# Side-chain replacements in a minibinder against ribosomal protein uL13

The target is large ribosomal subunit protein uL13, from Bacteria candidate phyla.

Target sequence: MKRQSHTIDASGQVLGRMATKIAVLLQGKQKPHFVRYQDMGDFVVVKNVEKMKITGKKIGQKKYYYHSGYLGGLKELPLKKLFKKNPIEVLKKAIYGMLPKNKLRAKQIKRLKFE

Starting binder: GLSFEEKVIKILDDFIDELNRNANASLKKKRKIVRKFARRLRKQAKKIKSDEELSDVVVAMLIAREALKKHGAAKLMDEVRQEVSEPIFEYLQ

This is the structural model for those sequences.
Amino acid sequence: MKRQSHTIDASGQVLGRMATKIAVLLQGKQKPHFVRYQDMGDFVVVKNVEKMKITGKKIGQKKYYYHSGYLGGLKELPLKKLFKKNPIEVLKKAIYGMLPKNKLRAKQIKRLKFE
Amino acid sequence: GLSFEEKVIKILDDFIDELNRNANASLKKKRKIVRKFARRLRKQAKKIKSDEELSDVVVAMLIAREALKKHGAAKLMDEVRQEVSEPIFEYLQ
């Protein structure tokens, strides 16, 4: 099966739509002959990830504290700050949470590249 | 009334608070907490009418996954994904 490569410019695009679109492409769900048990996903290259919009003015600024890390003193940075620090990781985490947990997921995420 | 974003935040806050109160609980108890979160988020996801609202839901899922990782329960995230993915993809079609 020949895999296509998709280049997506993240500039001005919203995180939720980006993550969902990329998850579809990495799975190959857009293809008419898609079947869940075959590795039919495409390559995706994302450009300008730092120029992506994270909407949710209030939710992006929320800080959350987690009990299991309490003695370690770990505080989660607000999503807005985490995005500024590592935008690639934020998008990857959003995409990864959208991919079904199965044998193919690791291969699918490896086809995601950033420029 | 609460906005779409404020409803998502409340759902997420309630989940994080309950998870923290049950940090030492069994995986079975944590699964019940996750299922409640997933059902609440699914109801909100069915109401998505914009890319901004879509992003509120996706961000909530991202934060929930990080919380579950901190509690040693990351595998339970698949239950959230299963409940919420279909409304999300229906919006995109």
């Amino acid at each position: 099966m020949k895999r296509q490569s998709h280049t997506i410019d993240a500039s001005g695009q919203v995180l939720g739509r980006m993550a969902t679109k990329i998850a579809v492409l990495l799975q190959g769900k857009q293809k008419p002959h898609f079947v869940r048990y075959q590795d039919m996903g495409d390559f995706v290259v994302v450009k300008n990830v730092e120029k992506m919009k994270i909407t949710g003015k209030k939710i992006g600024q929320k800080k959350y504290y987690y009990h299991s890390g309490y003695l370690g003193g770990l505080k989660e940075l607000p999503l807005k700050k985490l995005f500024k620090k590592n935008p690639i990781e934020v998008l990857k985490k959003a995409i990864y949470g959208m991919l079904p947990k199965n044998k193919l997921r690791a291969k699918q995420i490896k086809r995601l590249k950033f420029e | 009334g609460l906005s779409f974003e404020e409803k998502v935040i409340k759902i997420l806050d309630d989940f994080i608070d309950e998870l923290n109160r049950n940090a030492n609980a069994s995986l079975k108890k944590k699964r019940k907490i996750v299922r409640k979160f997933a059902r609440r988020l699914r109801k909100q996801a069915k109401k998505i009418k914009s890319d901004e609202e879509l992003s509120d839901v996706v961000v909530a899922m991202l934060i929930a996954r990080e919380a579950l990782k901190k509690h040693g329960a990351a595998k339970l995230m698949d239950e959230v994904r299963q409940e919420v993915s279909e409304p999300i993809f229906e919006y995109l079609q």

All structures and outcomes described here are computational predictions, and none has been measured experimentally.

## Trial 1: A60L

The replacement A60L leaves predicted binding about the same. In the binder's third helix, A60 only grazes target I59, and the larger leucine finds no lasting partner. This position appears to contribute little to the interface, and the starting binder remains the best design so far.

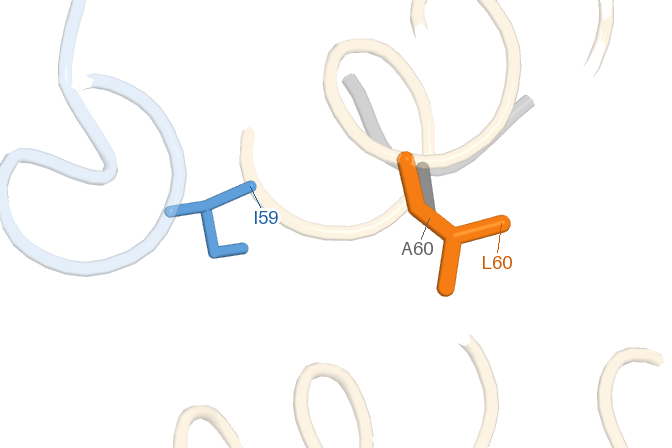
Binder replacement A60L beside target I59, with the old side chain gray, the new one orange and target residues blue. Here and below, any dashes link polar atoms that lie close in one sampled model; some don't hold up in repeat predictions, and the text doesn't count them.

## Trial 2: S55A

With S55A, predicted binding is much weaker. Binder S55, also in the third helix, hydrogen-bonds to the backbone of target G16. Alanine lacks the hydroxyl and merely brushes target V14 and T55. The likely cost is an exposed piece of target backbone left without its polar partner, so serine stays.

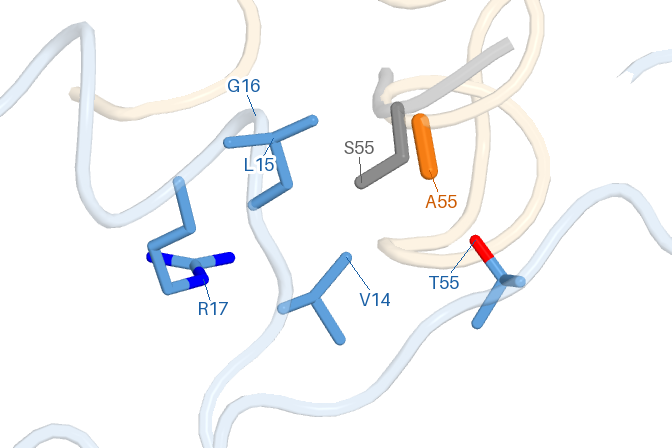
S55A with target V14, L15, G16, R17 and T55.

## Trial 3: N20E + D56G

N20E + D56G comes out about level in the prediction and is not kept. In the binder's first helix, N20 hydrogen-bonds to the backbone of target Y65 and H67 and rests against Y66 and H67, whereas glutamate holds no steady contact. Binder position 56 is marginal as either aspartate or glycine. The asparagine's bonds seem dispensable, although one replacement could mask the other.

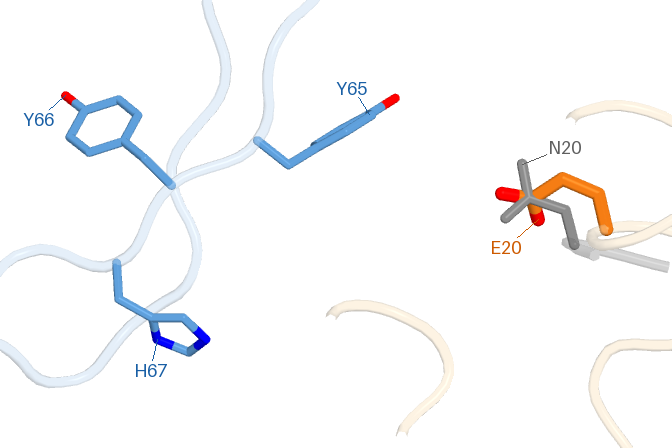
N20E with target Y65, Y66 and H67.

## Trial 4: D13I

D13I is expected to reduce affinity sharply. Binder D13, in the first helix, forms a salt bridge with target K62 and a hydrogen bond with Y64. Isoleucine can make neither and lies against target Y65 instead. The binder shifts on the target, and its L12 loses contact with target Y64. The aspartate probably helps hold this helix in position, and it is retained.

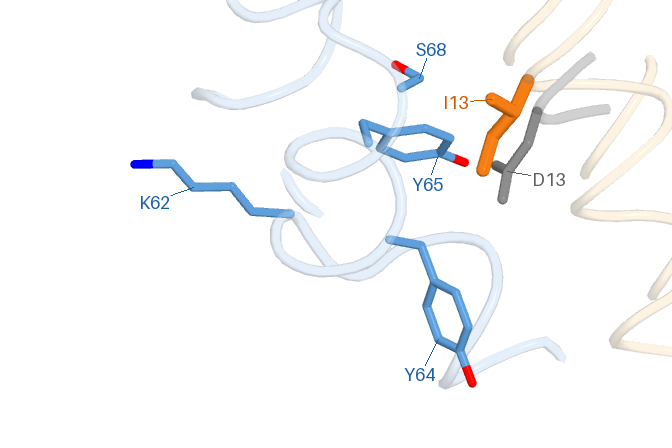
D13I with target K62, Y64, Y65 and S68.

## Trial 5: D13W

D13W also falls far behind in the prediction and is discarded. Tryptophan packs against target Y64, but the aspartate's salt bridge and hydrogen bond disappear. So does the salt bridge from binder E6 to target K58. Two quite different hydrophobic side chains give the same result, suggesting that nonpolar contact cannot substitute for the carboxylate here.

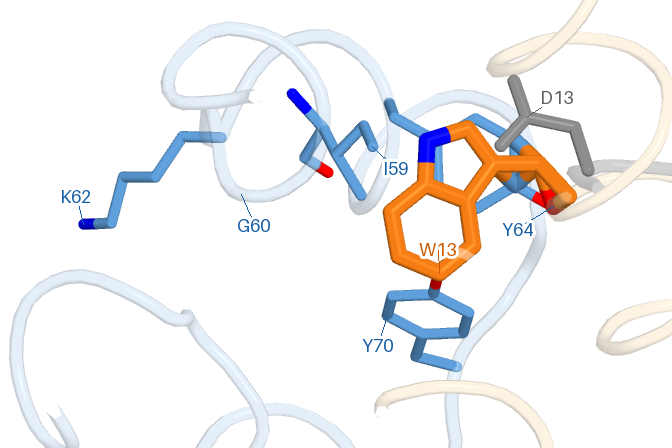
D13W with target I59, G60, K62, Y64 and Y70.

## Trial 6: S55D + R81W

The binder carrying S55D + R81W is predicted to bind better, and becomes the best design so far. Binder D55 keeps the hydrogen bond to the backbone of target G16, adds bonds to the backbone and side chain of target T55, and touches V14. In the binder's fourth helix, R81 lies along target M98, L99 and P100, while its successor W81 covers A94, G97 and M98.

Both changes make chemical sense: a carboxylate can accept several hydrogen bonds, and a flat indole can settle over small residues such as alanine and glycine. Because they arrive together, the gain cannot be assigned to either.

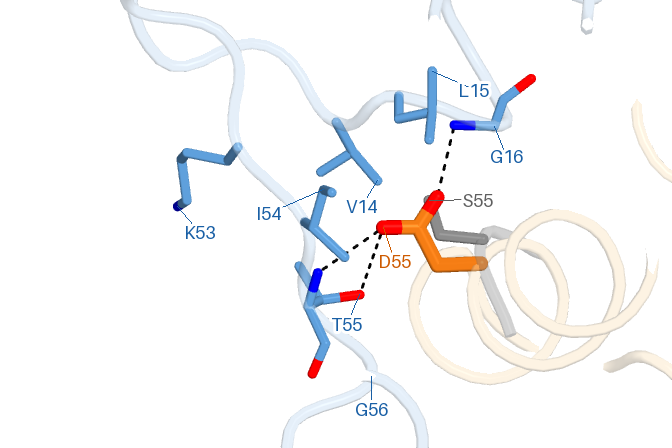
S55D with target V14, L15, G16, K53, I54, T55 and G56.

## Trial 7: L12Y + Y91W

L12Y + Y91W makes little difference to predicted binding and is set aside. Binder L12 nestles against target I59 and Y64, while tyrosine meets K62 instead. Binder D13 and I16 also lose their contacts with target Y64. Binder position 91 skims target R17 with either ring. D13 keeps its salt bridge, which may explain why this rearrangement is tolerated when replacing D13 is not.

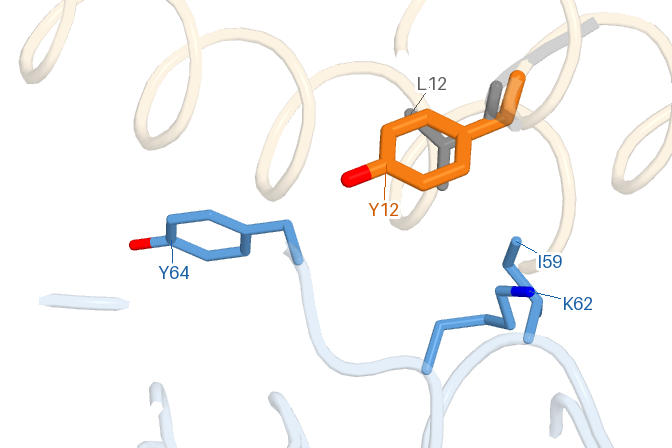
L12Y with target I59, K62 and Y64.

## Trial 8: L54S + K70W

Predicted binding is far weaker with L54S + K70W, and neither is kept. Near the start of the binder's third helix, L54 packs against target G16 and R17, but the shorter serine makes no sustained contact. At the helix's other end, W70 retains the lysine's contact with target Y66 and adds K75 and L77. Losing the leucine's packing is a plausible cause, but the bulky tryptophan could also be responsible.

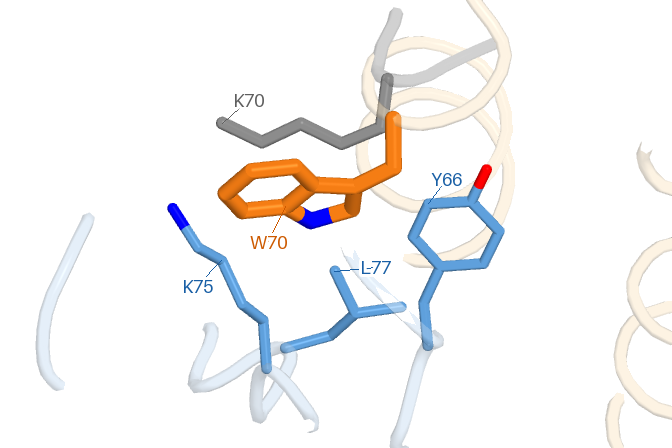
K70W with target Y66, K75 and L77.

## Trial 9: E52Q + L62M

E52Q + L62M leaves expected affinity essentially unchanged. Binder E52 hardly reaches target T55, whereas glutamine hydrogen-bonds to it. Midway along the third helix, binder M62 preserves the leucine's contact with target A94 and extends to V90. These added contacts bring no evident benefit, so the trial 6 design stands.

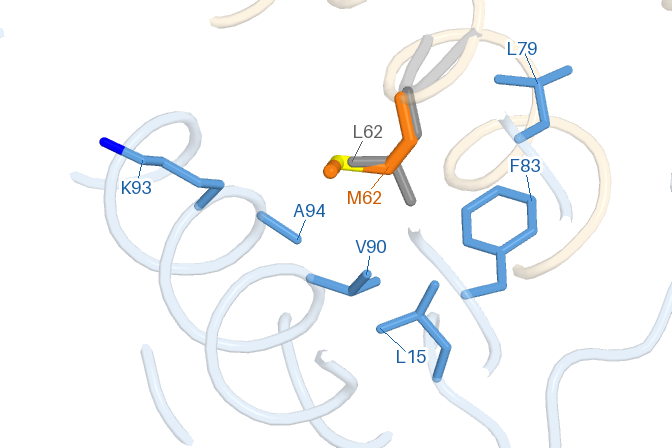
L62M with target L15, L79, F83, V90, K93 and A94.

## Trial 10: N20M + L54D

N20M + L54D comes out behind in the prediction and is dropped. Binder M20 exchanges the asparagine's hydrogen bond to the target Y65 backbone for packing along Y65, Y66 and H67. Binder D54 still touches target G16, but trades the leucine's packing on R17 for a bond to that residue's backbone. Both pairs that make position 54 polar fare worse, which hints at a preference for leucine without isolating it.

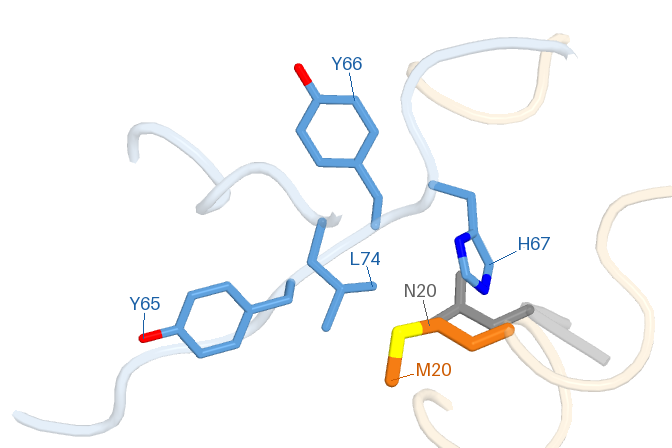
N20M with target Y65, Y66, H67 and L74.

## Trial 11: N20P

With N20P, the binder is predicted to bind about as well as before. Proline stays against target H67 but cannot form the hydrogen bond to the Y65 backbone. Although proline usually disturbs a helix, no penalty is apparent here. Binder position 20 therefore looks permissive, which casts more suspicion on L54D in trial 10. With no gain, N20 stays.

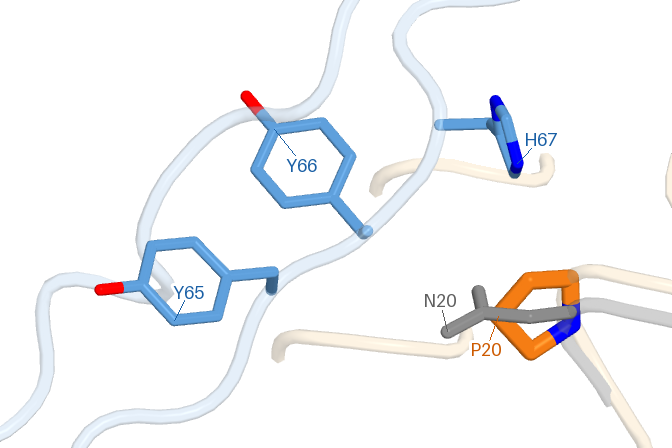
N20P with target Y65, Y66 and H67.

## Trial 12: V58A

V58A is expected to reduce affinity. Binder V58, in the third helix, sits against target L15 and G16, while alanine only just reaches G16. Glycine has no side chain to fill this space, so removing the valine's two methyl groups probably leaves a gap. Valine is retained.

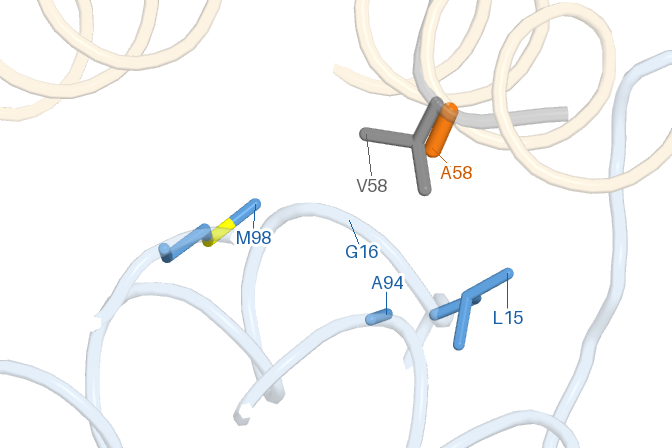
V58A with target L15, G16, A94 and M98.

## Trial 13: I88K

The I88K variant is predicted to bind worse and is not adopted. In the binder's fourth helix, I88 packs against target T20, whereas lysine makes only glancing contact with T20 and M98. A flexible, charged side chain seems a poor match for the threonine methyl group and the methionine on this surface.

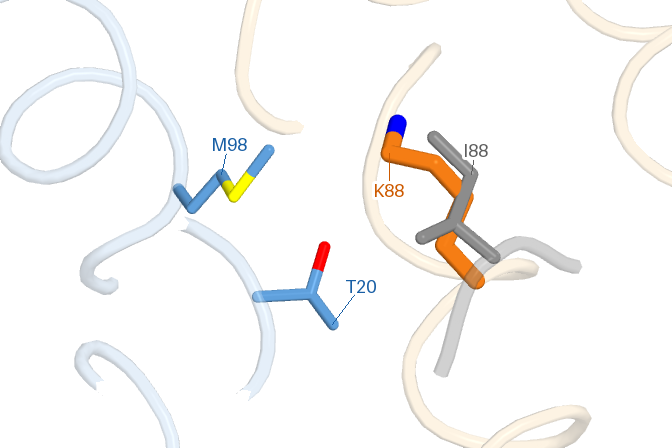
I88K with target T20 and M98.

## Trial 14: I63L + K70H

Predicted binding holds steady with I63L + K70H, and the best design so far is unchanged. Binder I63 packs against target Y64 and L79, while leucine touches these and their neighbors only lightly. Binder H70 rests on target Y66 just as lysine does. The pair suggests some latitude at both positions, with no need for a full positive charge at 70.

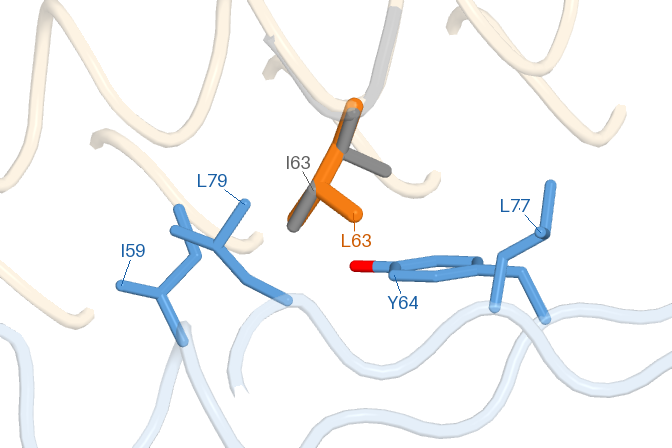
I63L with target I59, Y64, L77 and L79.

## Trial 15: F89Y

F89Y is expected to enhance affinity, and joins S55D + R81W in the best design so far. In the binder's fourth helix, F89 lies on target T20, A23 and V24. Tyrosine keeps T20 and V24, packs against M98, and hydrogen-bonds to both target Q27 and the M98 backbone. The added hydroxyl is the likely source of the gain, since it reaches polar partners at the rim of a largely nonpolar patch while the ring stays packed.

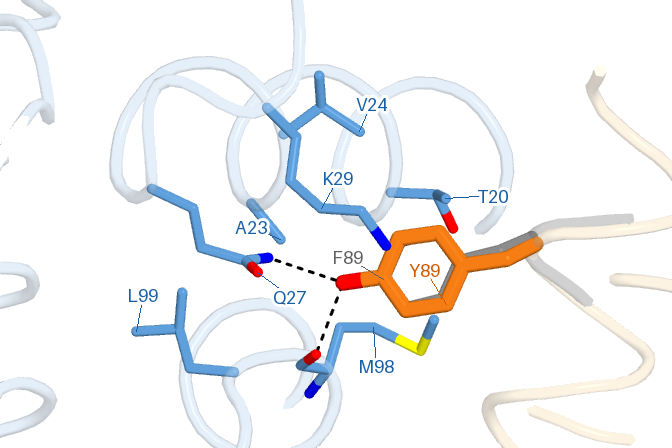
F89Y with target T20, A23, V24, Q27, K29, M98 and L99.

## Trial 16: D55T

D55T finishes roughly even in the prediction, so aspartate stays. Binder T55 keeps the hydrogen bond to the target G16 backbone and the packing against target T55, but gives up the hydrogen bonds to the latter. Serine, aspartate and threonine all bond to G16, and alanine does not. A small polar group thus seems more important here than a negative charge.

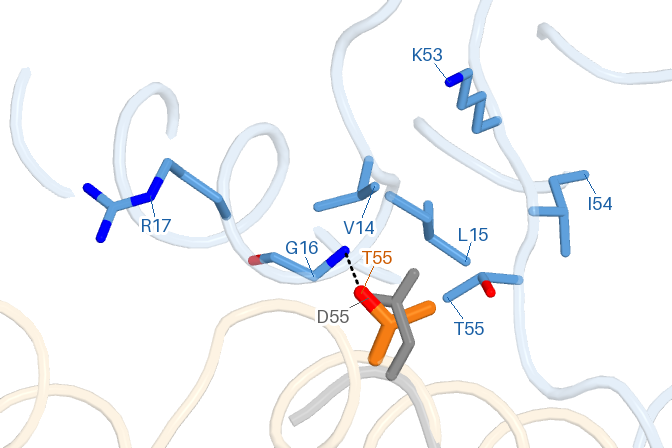
D55T with target V14, L15, G16, R17, K53, I54 and T55.

## Trial 17: L62M

On its own, L62M has no appreciable effect on predicted binding and is not carried forward. Binder L62 now contacts target F83 and K93, while methionine meets L79, V90 and A94. As in trial 9, this broad, mostly nonpolar surface appears to accept either side chain. Binder D55 also switches its backbone bonding from target G16 and T55 to R17, keeping a polar link to the same region.

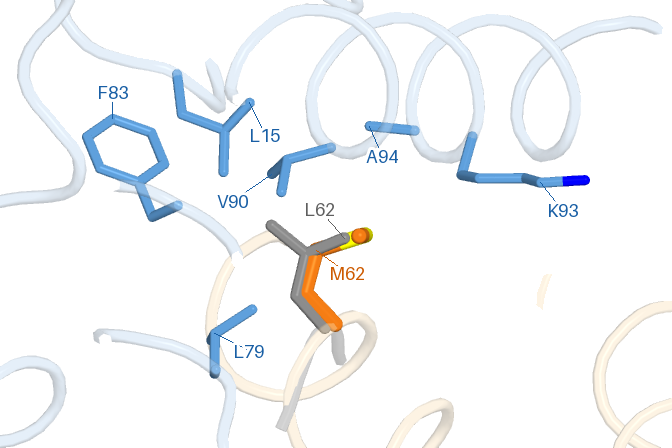
L62M with target L15, L79, F83, V90, K93 and A94.

## Trial 18: Y89M

Y89M is predicted to bind much worse, and tyrosine is retained. Binder M89 still touches target T20 and M98, but loses V24 and the hydrogen bonds to Q27 and the M98 backbone. Together with trial 15, this suggests that hydrophobicity alone is insufficient and that the site rewards a rigid ring with a polar tip.

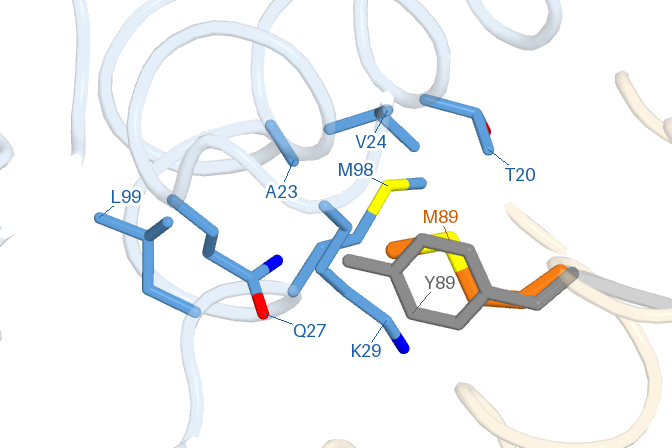
Y89M with target T20, A23, V24, Q27, K29, M98 and L99.

## Trial 19: R65E + L92Q

Expected affinity is about the same with R65E + L92Q, and the pair is not kept. Binder R65 packs against target K93 despite their like charges. Glutamate removes that repulsion but scarcely touches the lysine and forms no salt bridge. Binder Q92 preserves the leucine's packing on target R17 and T20 and adds a hydrogen bond to R17. The contacts do not explain why these apparently favorable changes yield no gain.

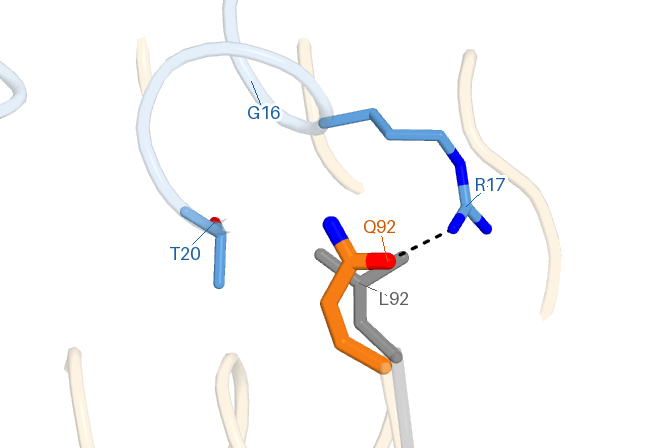
L92Q with target G16, R17 and T20.

## The final design

The best design overall is that of trial 15, carrying S55D + R81W + F89Y. It comes out far ahead of the starting binder in the prediction, and its interface is modelled with confidence.

Final binder: GLSFEEKVIKILDDFIDELNRNANASLKKKRKIVRKFARRLRKQAKKIKSDEELDDVVVAMLIAREALKKHGAAKLMDEVWQEVSEPIYEYLQ

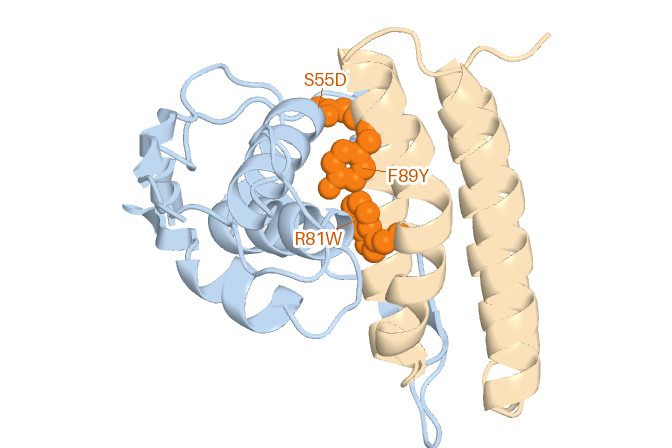
The final complex, with the target pale blue, the binder pale orange and the side chains that differ from the start as orange spheres.

## What this target wants from a binder

The predictions favor well-placed polar groups at two binder positions. Position 13 does best with aspartate, paired with target K62 and Y64. Position 55 wants a small hydrogen-bonding side chain facing the backbone around target G16, with aspartate and threonine performing alike.

Elsewhere they favor close packing: valine at binder 58 against target L15, isoleucine at 88 near target T20 and M98, and probably leucine at 54 over target G16. Tyrosine is preferred at binder 89, where it combines packing with bonds to target Q27 and the M98 backbone. Tryptophan at binder 81 appears to suit target A94, G97 and M98, though its gain is seen only alongside S55D.

The replacements to avoid, according to the predictions, are hydrophobic residues at binder 13, alanine at 55 or 58, lysine at 88, methionine at 89 and, less certainly, polar residues at 54. Binder positions 20, 60 and 62 tolerate some variation, but added contacts there bring no predicted benefit.